# Antibody loops against RNA polymerase subunit omega

The target is the omega subunit of DNA-directed RNA polymerase from Fusobacteriaceae, a small component of the bacterial transcription enzyme.

Target sequence: MKKGITYDELLDKIPNKYVLATVAGKRCREIESGSESLVKGLKKDTNVQKTFREILSDKIGYDIQETTGE

Starting antibody Fv: VH: EVQLVESGGGLVQPGGSLRLSCAASGYTFTSYFMHWVRQAPGKGLEWVGMIDPYDGDTRFNPNFKDRFTISADTSKNTAYLQMNSLRAEDTAVYYCATSDIYYEYIDYWGQGTLVTVSS VL: DIQMTQSPSSLSASVGDRVTITCKSSQSLSYRGFGKNFLAWYQQKPGKAPKLLIYWASRLQSGVPSRFSGSGSGTDFTLTISSLQPEDFATYYCQQYFTLRYTFGQGTKVEIK

The site consists mostly of loop residues, in the target stretches Glu36 to Lys43 and Ser57 to Asp63. Antibody residues are labelled heavy or light and numbered sequentially along each chain. All structures and binding effects here are computed, not measured. Each trial is compared with the working design, the best so far.

## Light CDR-L1 and its neighbours

Problem: What happens to binding with aspartate in place of light Tyr31 and phenylalanine in place of light Leu100?

Solution: It likely drops sharply, and both mutations are discarded. Tyr31 rests against target Lys59 and Ile60, and Leu100 against target Leu38, Val39 and Lys40. The variant cannot be placed reliably, so contacts cannot say which mutation is responsible.

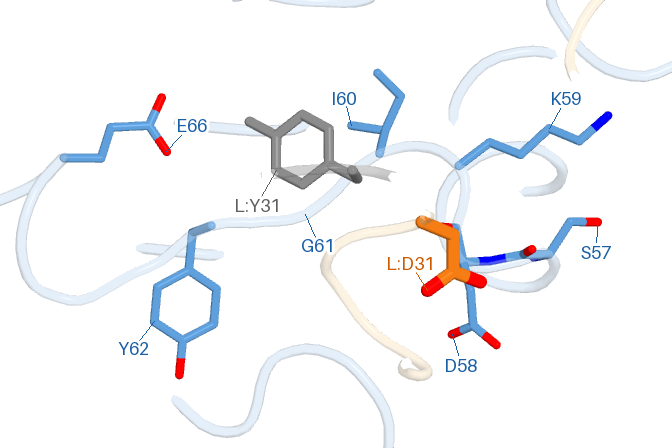
Aspartate in place of light Tyr31, overlaid on the earlier pose near target Lys59 and Ile60, with the old side chain gray, the new orange and the target blue. Here and below, any dashes link polar atoms that lie close in one sampled model; the description keeps to bonds found in a majority of the models.

Problem: Might arginine in place of heavy Tyr102, with glutamine in place of light Phe34, weaken binding?

Solution: No; it should improve, and both enter the working design. Tyr102 grazes target Met1 and Lys2, whereas Arg102 has no lasting contact. Gln34 only brushes target Tyr62 and Asp63, where Phe34 packs. Heavy Ile101 newly meets target Lys2, but these contacts hardly explain the gain.

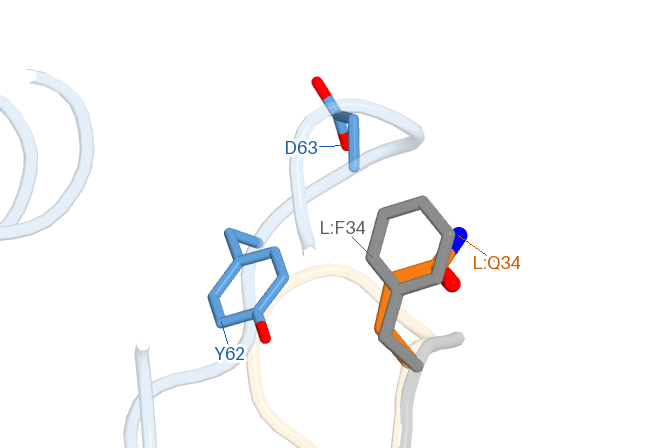
Glutamine in place of light Phe34 near target Tyr62 and Asp63, with the old binder overlaid on the new pose.

Problem: What consequence does alanine in place of light Tyr31 have?

Solution: Predicted binding strengthens, and alanine is kept. It still touches target Lys59 and Ile60. Light Arg32 gains a backbone hydrogen bond with target Tyr62 and a salt bridge to target Asp63, while light Gln34 bonds to the Ile60 backbone. The smaller side chain probably lets the loop settle closer.

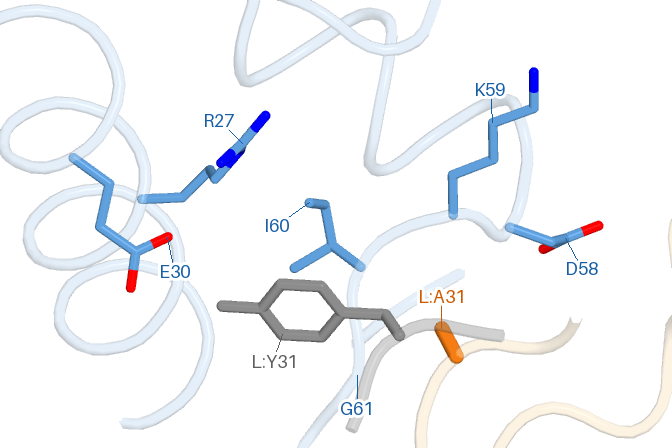
Alanine in place of light Tyr31, beside target Lys59 and Ile60.

Problem: Is phenylalanine in place of light Gln34 harmful or helpful?

Solution: Neither, by prediction, so glutamine stays. The ring gives up the hydrogen bond to target Ile60, keeps touching Asp58 and adds packing against target Lys13, Gly61 and Tyr62, apparently an even trade.

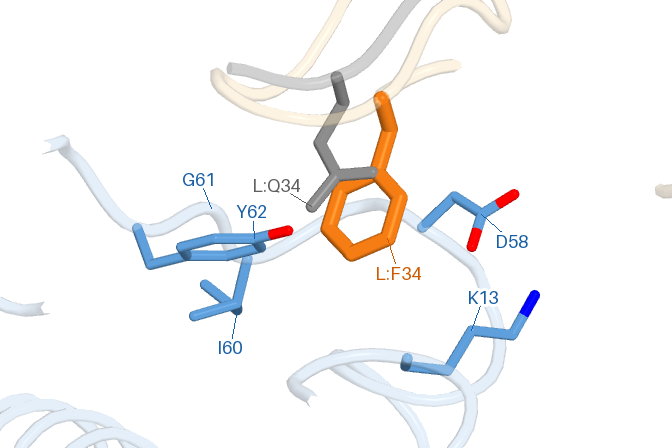
Phenylalanine in place of light Gln34, among target Lys13, Asp58, Gly61 and Tyr62.

## Around target Lys40 and Lys59

Problem: Does lysine in place of both heavy Asp57 and light Arg101 damage binding?

Solution: It does; predicted binding suffers greatly, and the pair is dropped. Light Lys101 preserves the salt bridge to target Glu36. Heavy Lys57 loses aspartate's contacts with target Lys40 and Lys43, and heavy Asp55 also releases Lys43. Repulsion between lysines is a plausible cause, though neither mutation is tested alone.

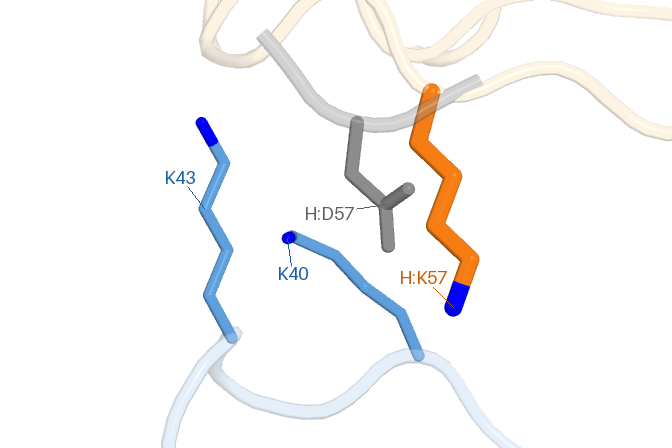
Lysine in place of heavy Asp57, near target Lys40 and Lys43.

Problem: What happens to binding with tryptophan in place of heavy Glu104?

Solution: It likely falls steeply, so glutamate stays. Glu104 forms a salt bridge with target Lys59, which a bulky, neutral ring cannot replace. With no dependable pose for the variant, both lost charge and crowding remain possible causes.

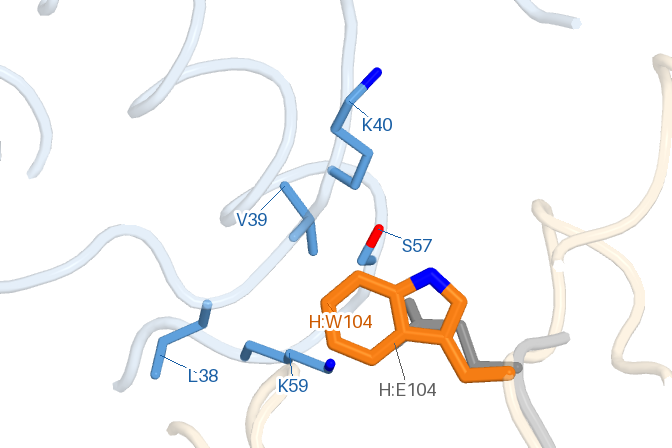
Tryptophan in place of heavy Glu104, overlaid on the earlier pose near target Lys59.

Problem: Might tyrosine in place of both light Phe38 and light Phe98 weaken binding?

Solution: Yes, much poorer binding is expected, and neither is kept. Both rings still lie against target Lys59, adding hydrogen bonds to the Ser57 and Lys59 backbone. However, light Arg32 and Gln34 lose their bonds to target Tyr62 and Ile60. Accommodating the hydroxyls may displace CDR-L1.

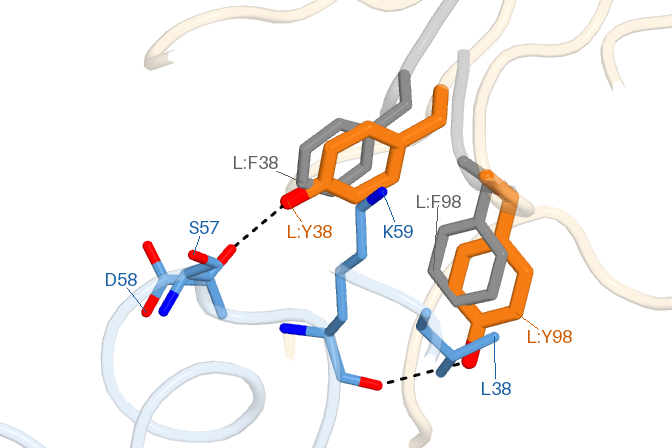
Tyrosines in place of light Phe38 and Phe98, near target Leu38, Ser57 and Lys59.

Problem: What follows from histidine in place of heavy Asp57 and tryptophan in place of light Tyr97?

Solution: Predicted binding weakens, and both are set aside. His57 still touches target Lys40 and Lys43, but Trp97 loses tyrosine's backbone hydrogen bond to target Lys59. Heavy Arg59 gains a salt bridge to target Glu36, apparently too little to offset this and further losses at target Leu38, Lys43 and Ile60.

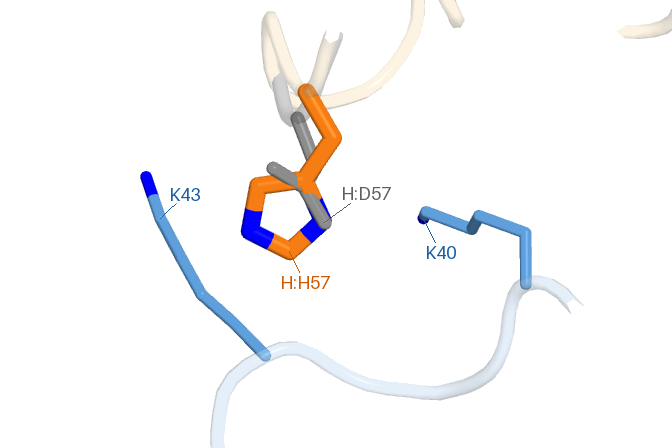
Histidine in place of heavy Asp57, beside target Lys40 and Lys43.

## Heavy CDR-H2 and light CDR-L1

Problem: Is phenylalanine in place of heavy Tyr54 harmful or helpful?

Solution: Neither, the prediction suggests, and tyrosine remains. Both rings pack against target Leu42, so the hydroxyl seems dispensable.

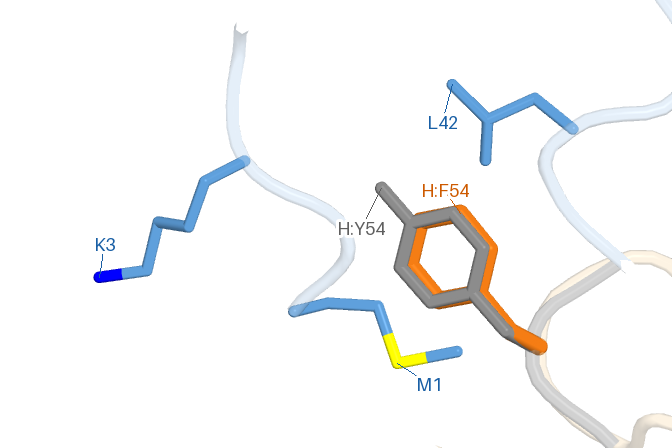
Phenylalanine in place of heavy Tyr54, beside target Leu42.

Problem: Do tyrosine in place of light Ala31 and phenylalanine in place of light Gln34 damage binding?

Solution: They do; predicted binding declines, and neither is adopted. Tyr31 adds hydrogen bonds to target Gly61 and Glu66, but Phe34 drifts off the target. Light Arg32 loses its backbone bond with target Tyr62 and approaches the like-charged Lys26. Since Phe34 alone is neutral, tyrosine's bulk is the likelier cause.

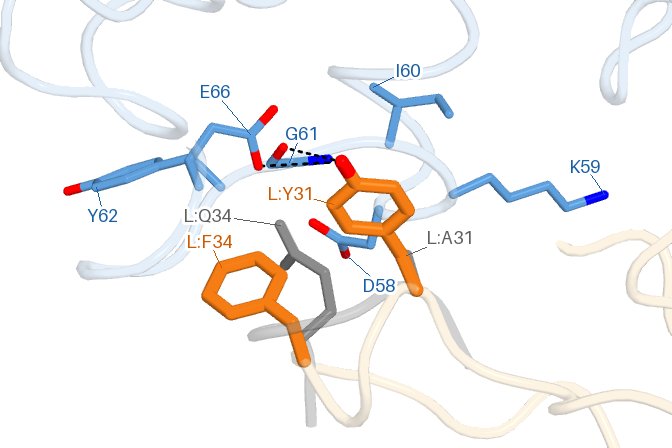
Tyrosine and phenylalanine in place of light Ala31 and Gln34, near target Lys59, Ile60, Gly61 and Glu66.

Problem: What happens to binding with arginine in place of heavy Tyr54 and serine in place of light Gly35?

Solution: It likely goes up, and both join the working design. Arg54 keeps the packing against target Leu42 and adds a hydrogen bond to the Gly41 backbone, despite lying near positive Lys40. Light position 35 has no stable target contact either way. The new bond may help, but the mutations' effects are not separated.

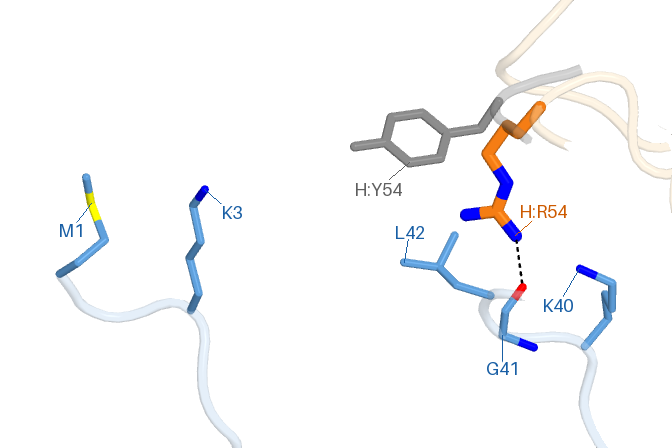
Arginine in place of heavy Tyr54, beside target Lys40, Gly41 and Leu42.

Problem: Might glycine in place of heavy Asp57, with arginine in place of light Lys36, weaken binding?

Solution: No; binding should be similar, and the working design stands. Asp57's salt bridge to target Lys40 and Lys36's to target Asp58 both fade to glancing contacts. Neither seems essential, perhaps because other acidic residues surround Lys40 and the Asp58 pairing is exposed to water.

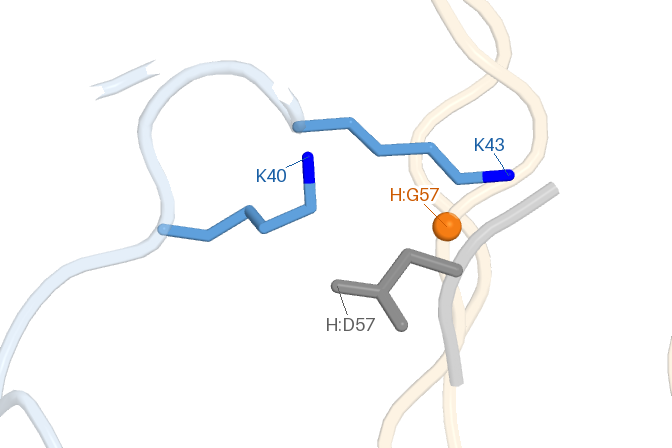
Glycine in place of heavy Asp57, near target Lys40 and Lys43.

## The heavy loops and light CDR-L3

Problem: What consequence do aspartate in place of heavy Gly56 and arginine in place of heavy Tyr103 have?

Solution: Predicted binding becomes far weaker, and both are discarded. Neither original residue consistently touches the target, and the variant's placement is uncertain. Contacts offer no explanation, though a loop's shape may be disturbed.

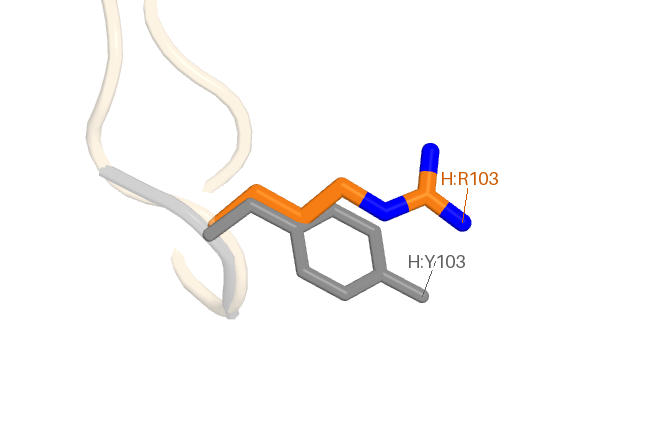
Arginine in place of heavy Tyr103, overlaid on the earlier pose, with no target residue close enough to draw.

Problem: Is proline in place of heavy Asp52 harmful or helpful?

Solution: Very harmful, by prediction, so aspartate stays. Proline still touches target Lys40 but cannot form the salt bridge, and heavy Arg54 loses its bond to target Gly41. Both the missing charge and proline's rigid backbone could contribute.

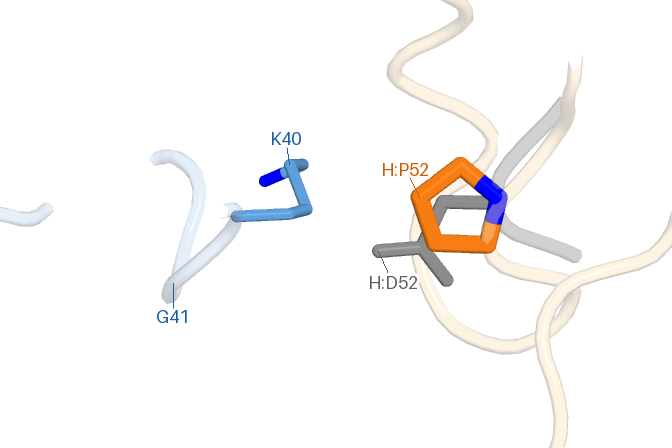
Proline in place of heavy Asp52, beside target Lys40 and Gly41.

Problem: Do leucine in place of light Phe38 and glutamate in place of light Phe98 damage binding?

Solution: They do; predicted binding suffers badly, and both are rejected. The original rings pack against target Lys59, and Phe98 also against Leu38. No trustworthy pose emerges, but this patch may need nonpolar rings more than another negative charge.

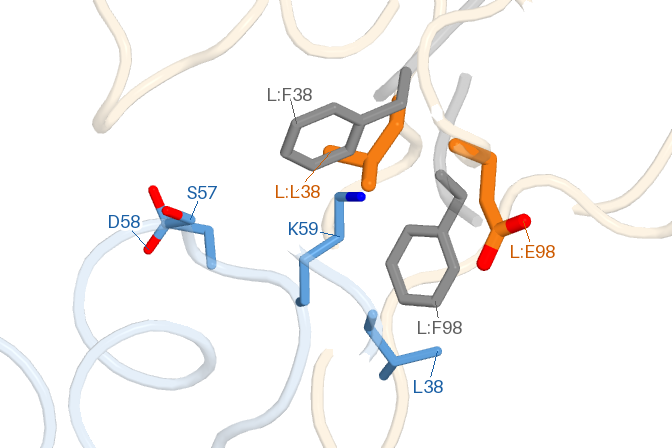
Leucine and glutamate in place of light Phe38 and Phe98, near target Leu38 and Lys59.

Problem: What happens to binding with leucine in place of light Phe98 and histidine in place of light Arg101?

Solution: It likely goes far down, and neither is retained. Leu98 holds on to target Lys59 but no longer reaches Leu38. His101, shorter and mostly neutral, loses the salt bridge to target Glu36, and light Arg32 stops packing against target Tyr62. Any of these losses could matter.

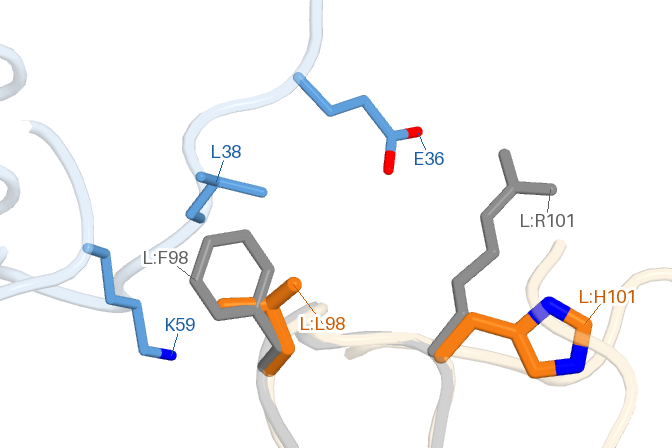
Leucine and histidine in place of light Phe98 and Arg101, near target Glu36, Leu38 and Lys59.

Problem: Might aspartate in place of heavy Gly56, by itself, weaken binding?

Solution: No; binding should be similar, so glycine stays. Glycine has no regular contact, and aspartate merely skims target Lys43. The earlier steep drop therefore probably stems from heavy Arg103, alone or in combination.

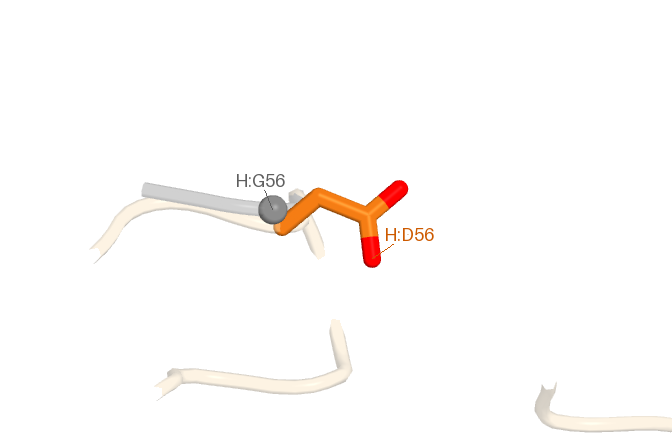
Aspartate in place of heavy Gly56, with no target residue close enough to draw.

## The whole interface

The best design carries heavy Arg54 and Arg102 with light Ala31, Gln34 and Ser35. It has a confidently modelled interface and is predicted to bind far better than the start.

Final sequence: VH: EVQLVESGGGLVQPGGSLRLSCAASGYTFTSYFMHWVRQAPGKGLEWVGMIDPRDGDTRFNPNFKDRFTISADTSKNTAYLQMNSLRAEDTAVYYCATSDIRYEYIDYWGQGTLVTVSS VL: DIQMTQSPSSLSASVGDRVTITCKSSQSLSARGQSKNFLAWYQQKPGKAPKLLIYWASRLQSGVPSRFSGSGSGTDFTLTISSLQPEDFATYYCQQYFTLRYTFGQGTKVEIK

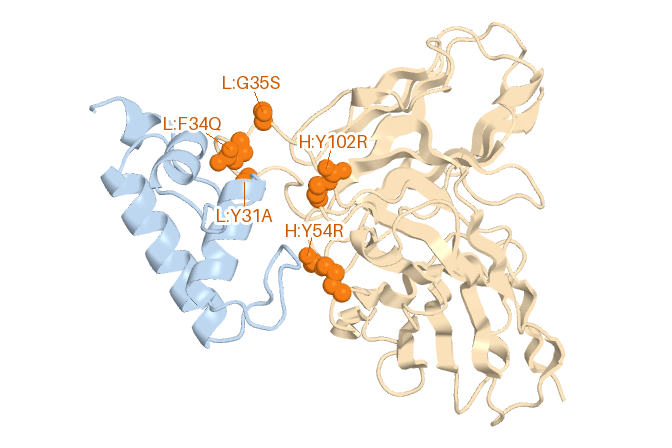
The final complex, with the target pale blue, the binder pale orange and side chains that differ from the start as orange spheres.

The predictions favor an interface built around target Lys40 and Lys59. Lys40 is met by acidic heavy Asp52 and Asp55, with packing from heavy Phe33 and light Leu100, while heavy Asp57 seems more expendable. Lys59 suits an acid at heavy 104, phenylalanines at light 38 and 98, and the backbone bond from light Tyr97.

Around these, the predictions favor alanine's small size at light 31, which apparently lets light Arg32 reach target Tyr62 and Asp63. They also favor arginine at light 101 opposite target Glu36, and a side chain at heavy 54 that covers target Leu42, perhaps best one that also bonds to Gly41.

Avoid tryptophan at heavy 104, proline at heavy 52 and tyrosine at light 31. Lysine at heavy 57, arginine at heavy 103 and replacements for light Phe38 or Phe98 are also suspect, although each is tested only alongside another mutation.